The target is a DUF2835 domain-containing protein from Gilvimarinus.

Target sequence: MVVSLSISPEQLQRWYAGNVRDVLAYARDGRKVRFPVSVLRPHVTHRGVQGHYAIVFDASNRFQKLVKIG

Starting minibinder: SNNEGYSPEERKERERKRKELLKELEELEKKISGKTKEKAKKLISKLKKGDLSKEEIRRYAREFYRIWKDSKDEAILKFFVPVGEIALLQ

The predicted pose of the binder on its target:
């Protein structure tokens, strides 16, 4: 499953300096996907979090990580 | 922070994540220069002591975001994120 993210540095500030635990994003197929804000941390750049990411789930079908693909 | 909301397993995992985040902050601090580096060092020391409330940690995260807006130093932007995550673990 692939999500396209366009998260500004300002939005990151609102989430990480606020009380937000989860992010809602739309997958390429239109489905809504909820994942923890913590998984965004390795992907932060000066532009925030941008690009296309594969979603990796664990054996219990729980969100595990994002892998940048484009 | 109270223990009534967390099982022993949850508390152990949260402490492991907190230690990982503190280690990441130390590595990110090495990439920060000037006055902001000293602010980062002081914050890491305070976080290690565990004396800060959840809201106090969030205020520090917001301070580093504001510094980033002025300097555009990517290391500072990357630094405030694990600070905010430590607040979420509190």
């Amino acid at each position: 499953m692939v999500v396209s993210l366009s998260i500004s540095p300002e939005q990151l500030q609102r989430w990480y300096a606020g009380n937000v635990r989860d992010v809602l994003a739309y997958a390429r197929d239109g489905r809504k996907v909820r994942f923890p804000v913590s998984v965004l941390r390795p992907h932060v750049t000066h532009r925030g979090v941008q690009g296309h990411y594969a979603i990796v789930f664990d054996a219990s079908n729980r969100f595990q990580k994002l892998v940048k693909i484009g | 922070s109270n223990n009534e909301g967390y099982s022993p397993e949850e508390r152990k995992e949260r402490e492991r994540k907190r230690k990982e985040l503190l280690k990441e902050l130390e590595e990110l601090e090495k990439k920060i220069s000037g006055k902001t580096k000293e602010k980062a060092k002081k914050l890491i020391s305070k976080l290690k002591k565990g004396d800060l409330s959840k809201e106090e940690i969030r205020r520090y995260a917001r301070e580093f975001y504001r510094i980033w807006k002025d300097s555009k130093d990517e290391a500072i932007l990357k630094f405030f994120v694990p600070v905010g995550e430590i607040a979420l673990l509190q």

However plausible they seem, all structures and binding effects here are computed, not measured.

How is binding affected by R58M in the binder's third helix and E74T in its fourth? The starting design, our first baseline, cannot be placed reliably on the target, so neither residue has known partners. The predicted effect is negative. This variant cannot be placed either, leaving no contacts to explain the decline.

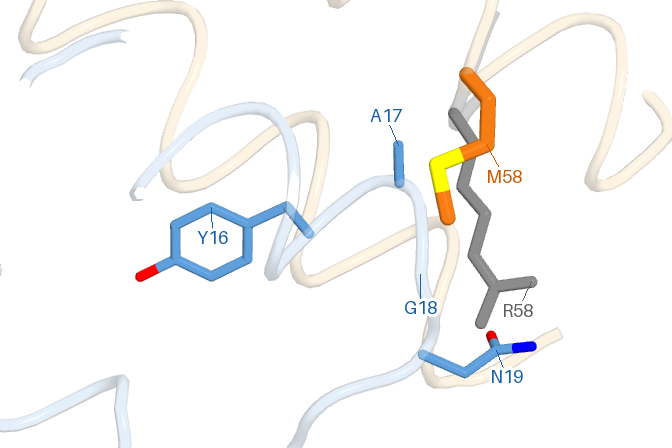
R58M near target Y16, A17, G18 and N19, with the old side chain gray, the new one orange and target residues blue. Dashes in these pictures mark polar contacts in a single prediction; the discussion ignores those that don't recur across predictions.

Is it true that P82N and G84P, at fourth-helix positions with no established contacts, would leave binding unaffected? No, predicted binding drops. The pose remains uncertain, though a proline at 84, unable to donate a backbone hydrogen bond, may disturb the helix.

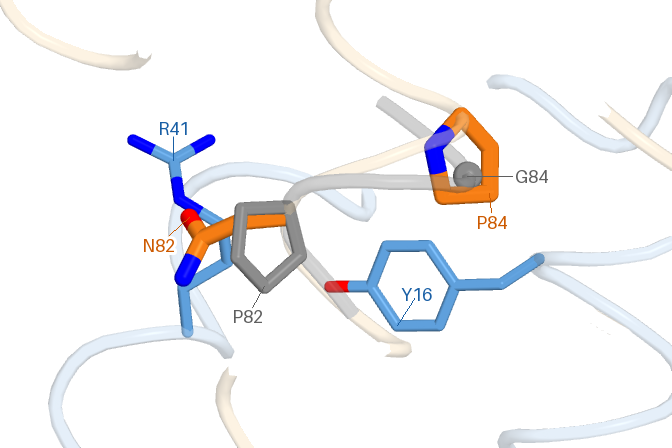
P82N and G84P near target Y16 and R41.

Imagine a binder differing from the baseline only by Y6F in a loop and G84Y and L88F in the fourth helix, again without known partners. How would its affinity compare? It is predicted to be much higher, and this becomes the baseline. A well-defined complex emerges: Y84 lies against target Y16 and A17, and F88 against target Y16, N19 and R21, while F6 makes no lasting contact. The new rings probably supply a missing packing surface, although no change is tested alone.

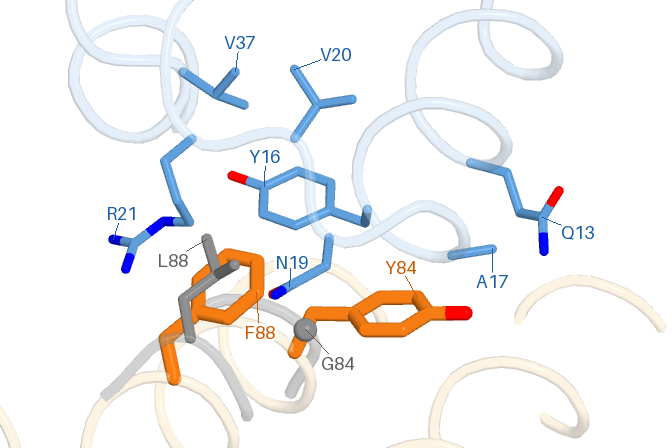
L88F and G84Y near target Y16, A17, N19 and R21.

Is a variant with K78N and V81A affinity-enhancing, affinity-reducing or neutral? K78 rests on target V44, and V81 on target Y16 and R41. It is strongly affinity-reducing in the prediction, and the pose becomes unreliable. Both replacements remove hydrocarbon, which may leave gaps along the fourth helix.

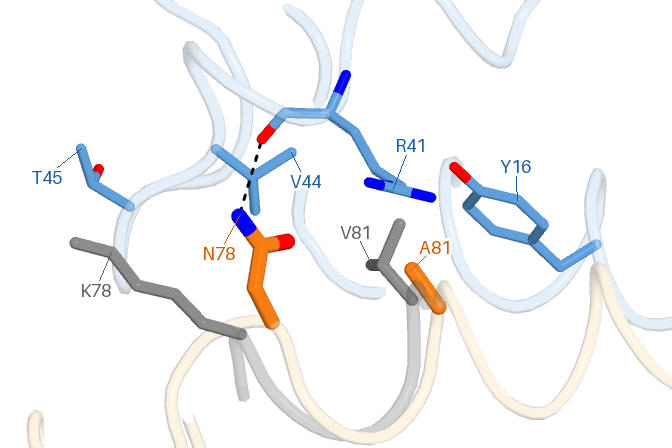
V81A and K78N near target Y16, R41 and V44.

How do L21F, E74N and L77R alter the interaction? The binder's first-helix L21 touches target R41; E74 meets target T45 and H46, hydrogen-bonding to the latter's backbone; L77 nestles against target P9, V44 and H46. The modelled interaction is greatly diminished, with no dependable pose. Putting a charge in leucine's largely nonpolar niche is a likely cause, but the other changes may contribute.

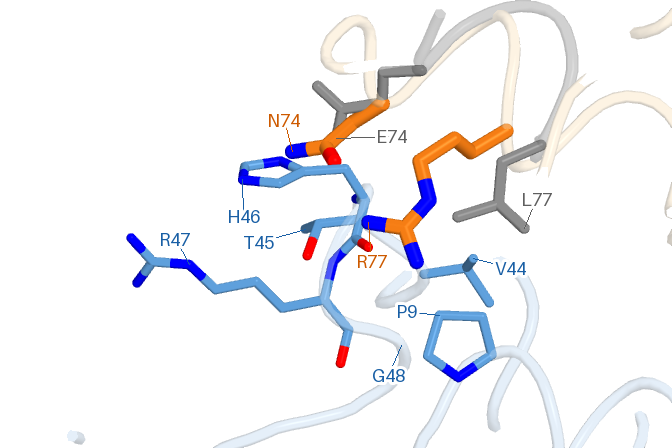
L77R and E74N, overlaid on the baseline's pose, near target P9, V44, T45 and H46.

Does a variant with V81I, Y84I and F88D lose affinity? All three original residues touch target Y16, with V81 also reaching R41, Y84 reaching A17, and F88 reaching N19 and R21. Yes, predicted affinity falls sharply, and the binder no longer settles in place. Removing both rings plausibly dismantles the packing around target Y16.

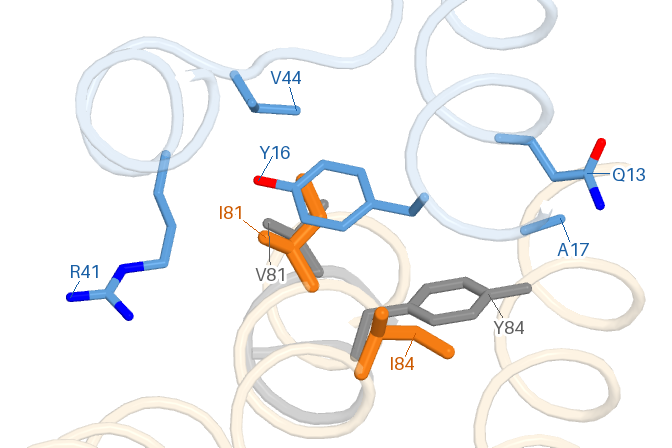
V81I and Y84I near target Y16, A17 and R41.

What happens to binding with E24S, E85R and F88Y? E24 forms a salt bridge with target R41, E85 hydrogen-bonds to target Y16 and touches S38, and F88 covers target Y16, N19 and R21. Predicted binding suffers badly, and the pose is in doubt. Losing two acids and adding an arginine probably suits a surface bearing R21 and R41 poorly.

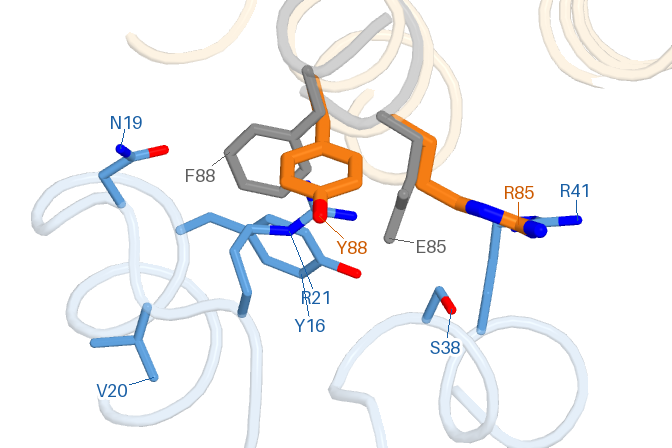
F88Y and E85R, overlaid on the baseline's pose, near target Y16, R21, S38 and R41.

Would R58K, E74S and K78R leave binding as it is? R58 hydrogen-bonds to the backbone of target Y16 and A17, E74 to that of target H46, and K78 leans on target V44. No, binding is expected to drop. K58 bonds to target A17 and N19 but lets go of Y16, S74 touches H46 without the hydrogen bond, and R78 only grazes V44. E85 gains contact with target R41, but the lost backbone bonds seem to matter more.

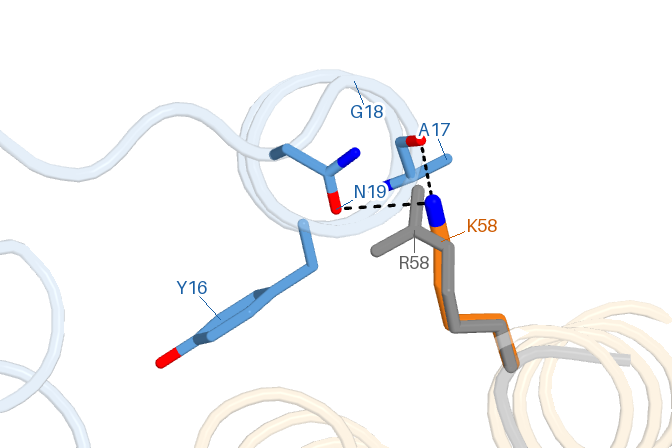
R58K near target Y16, A17 and N19.

Suppose we make only L77A and Y84F, where leucine touches target P9, V44 and H46 and tyrosine touches target Y16 and A17. How would affinity compare? The computed affinity is far lower. F84 keeps the same partners, whereas A77 reaches only H46. That points toward the shortened side chain at 77, without clearing the missing hydroxyl at 84.

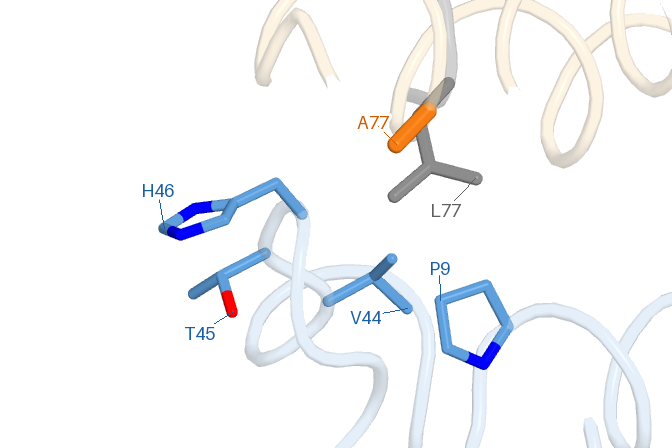
L77A near target P9, V44, T45 and H46.

How should we classify L21W with R58V? The binder's L21 lies on target R41, while R58 bonds to the backbone of target Y16 and A17. The pair is predicted to reduce affinity greatly, and no trustworthy pose remains. Valine's side chain cannot make those hydrogen bonds, and tryptophan may be too bulky for its site.

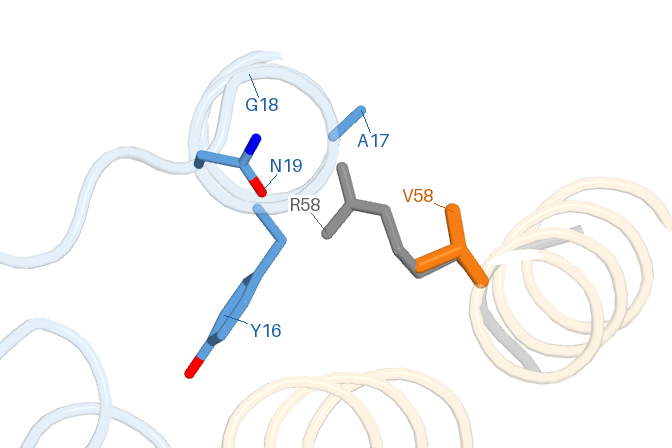
R58V near target Y16, A17, G18 and N19.

What do L77N and Y84W do to the interaction? L77 sits against target P9, V44 and H46, and Y84 against target Y16 and A17. The predicted interaction is severely diminished, and the placement becomes uncertain. Polar asparagine is probably a poor substitute for leucine here, and the larger ring may add crowding.

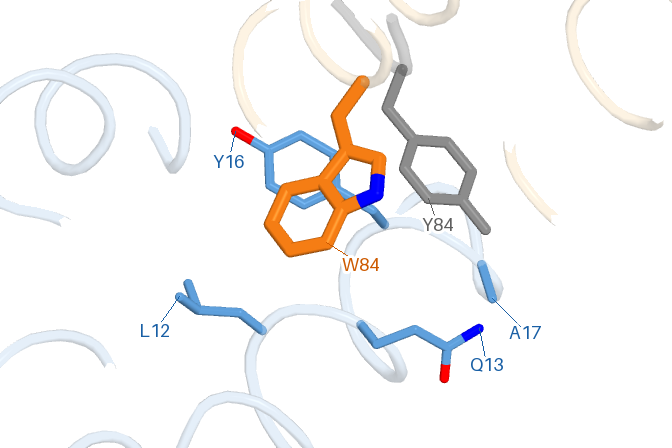
Y84W, overlaid on the baseline's pose, near target L12, Q13, Y16 and A17.

Is affinity lost with K72R and P82T? K72, in a binder loop, has no persistent partner, and P82 touches target R41. No, predicted affinity rises, and this variant becomes the baseline. R72 forms a salt bridge with target E10, while T82 just brushes R41. W68 now meets target E10, E74 adds a hydrogen bond to target H46, and Y84 reaches target Q13, though Y65 leaves E10 and F88 leaves N19. The new charge pair may help, as may relieving the helix of a proline.

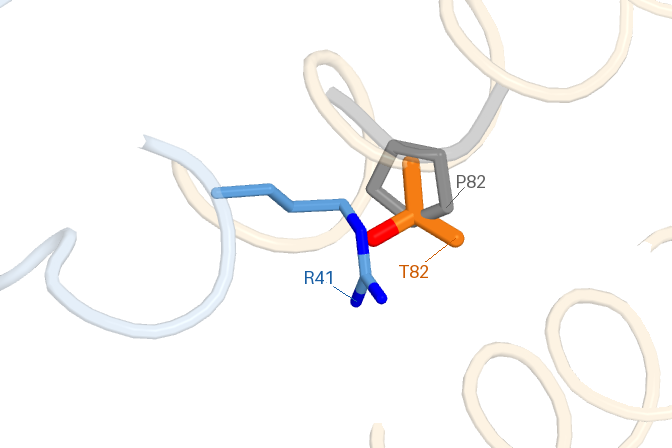
P82T near target R41.

How does binding respond to W68G and E74D? W68, in the third helix, covers target P9 and E10; E74 touches target T45 and hydrogen-bonds to H46, including its backbone. The predicted response is positive, giving a new baseline. G68 has no steady partner, but Y65 gains target P9, and K69 takes over the E10 salt bridge from R72. D74 preserves the H46 bonds. L77 slips off target V44, and the binder's K54 no longer sits near the like charge of target R21. Removing the bulky ring may let the helix reseat, though the shorter acid could share the credit.

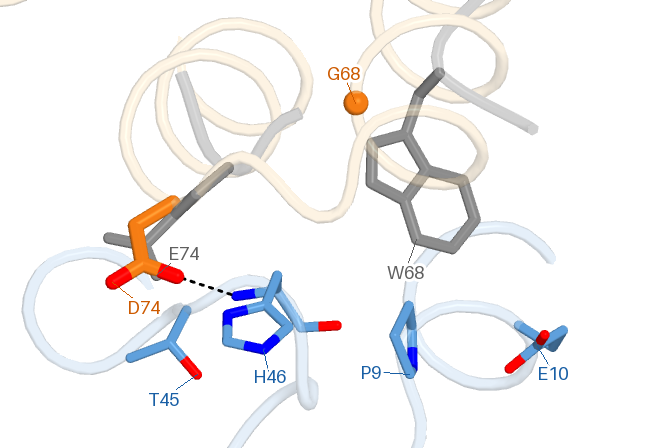
E74D and W68G near target P9, E10, T45 and H46.

Is binding indifferent to L21F, R62E and Y65R? The binder's L21 contacts target R41, R62 skims target Q13, and Y65 spans target P9, E10 and Q13. No, modelled binding drops steeply. Yet F21 keeps R41, E62 and R65 both hydrogen-bond to Q13, and R65 forms a salt bridge with E10. R58, however, loses its bonds to the backbone of target Y16 and A17, suggesting that new polar contacts need not repay a disturbed anchor.

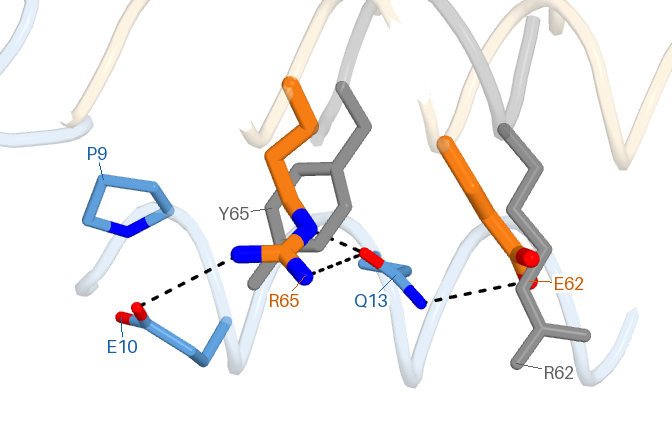
Y65R and R62E near target P9, E10 and Q13.

Picture the baseline with just E24M and E85S. E24 now only grazes target R41, while E85 hydrogen-bonds to target Y16, touches S38 and forms a salt bridge with target R21. How would affinity compare? It is predicted to be much lower. M24 still grazes R41, but S85 trades glutamate's contacts for a hydrogen bond to R41. The binder's L21 loses R41, and R58 and Y84 lose hydrogen bonds to target Y16 and Q13, respectively. The long acid at 85 appears hard to replace.

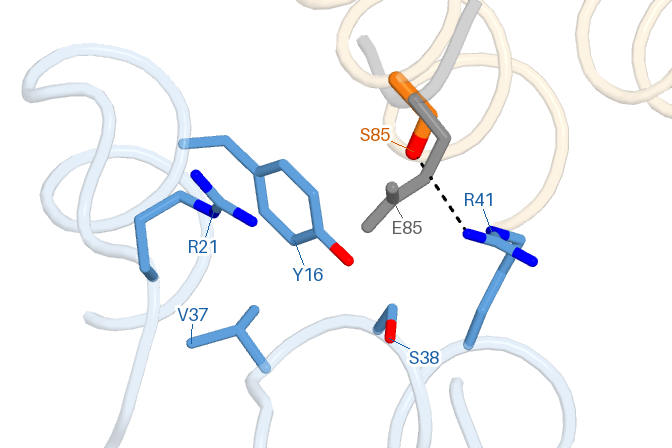
E85S near target Y16, R21, S38 and R41.

Do Y65F and F88L enhance affinity, reduce it or leave it alone? Y65 lies across target P9, E10 and Q13, and F88 against target R21. They reduce predicted affinity. F65 retains its partners, but L88 makes only glancing contact with Y16, N19 and R21. The binder's L21 also loses target R41, and Y84 its bond to Q13. A flat ring probably suits the arginine better than leucine does, though the hydroxyl at 65 may also count.

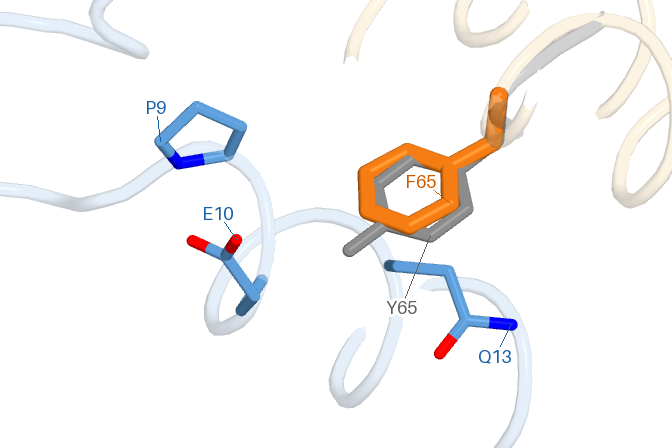
Y65F near target P9, E10 and Q13.

How is the interaction altered by L21T, E24R and R72Y? The binder's L21 rests on target R41, E24 brushes that residue, and R72 touches target H46. It is greatly weakened in the prediction. T21 has no stable contact, R24 brings its positive charge against R41, and Y72 keeps H46. K78 gains target V44, while L77 loses T45. Repulsion and lost packing at R41 are the likeliest explanation.

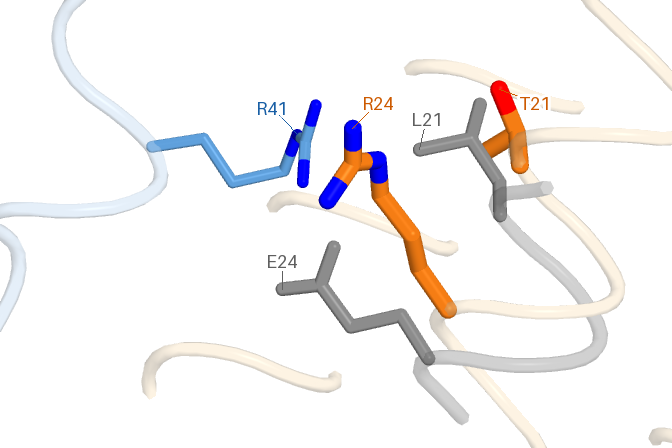
E24R and L21T near target R41.

The best design overall carries Y6F, W68G, K72R, E74D, P82T, G84Y and L88F. It is predicted to bind far better than the start, through a well-defined interface.

Final sequence: SNNEGFSPEERKERERKRKELLKELEELEKKISGKTKEKAKKLISKLKKGDLSKEEIRRYAREFYRIGKDSRDDAILKFFVTVYEIAFLQ

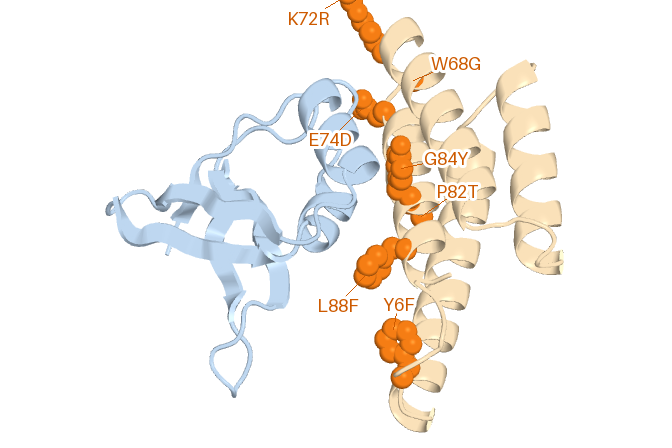
The final complex, with the target pale blue, the binder pale orange and side chains that differ from the start as orange spheres.

What, then, does this target want? Since changes always come in groups, individual preferences are inferences. The predictions favor a fourth helix with leucine at 77 against target P9, T45 and H46, valine at 81 against Y16, R41 and V44, tyrosine at 84 against Q13, Y16 and A17, and phenylalanine at 88 against R21. They also favor acids flanking this packing: D74 bonding to target H46, and E85 engaging target Y16 and R21. From the third helix, R58 grips the target backbone at Y16 and A17, Y65 covers P9, E10 and Q13, and K69 pairs with E10, while the first helix lays L21 on target R41.

The predictions disfavor small or polar residues at 77, shrinking 81, giving up the rings at 84 and 88, and replacing R58. They also argue against positive charge at 24 or 85, beside the target's arginines, and against new polar contacts that come at the cost of the backbone hydrogen bonds.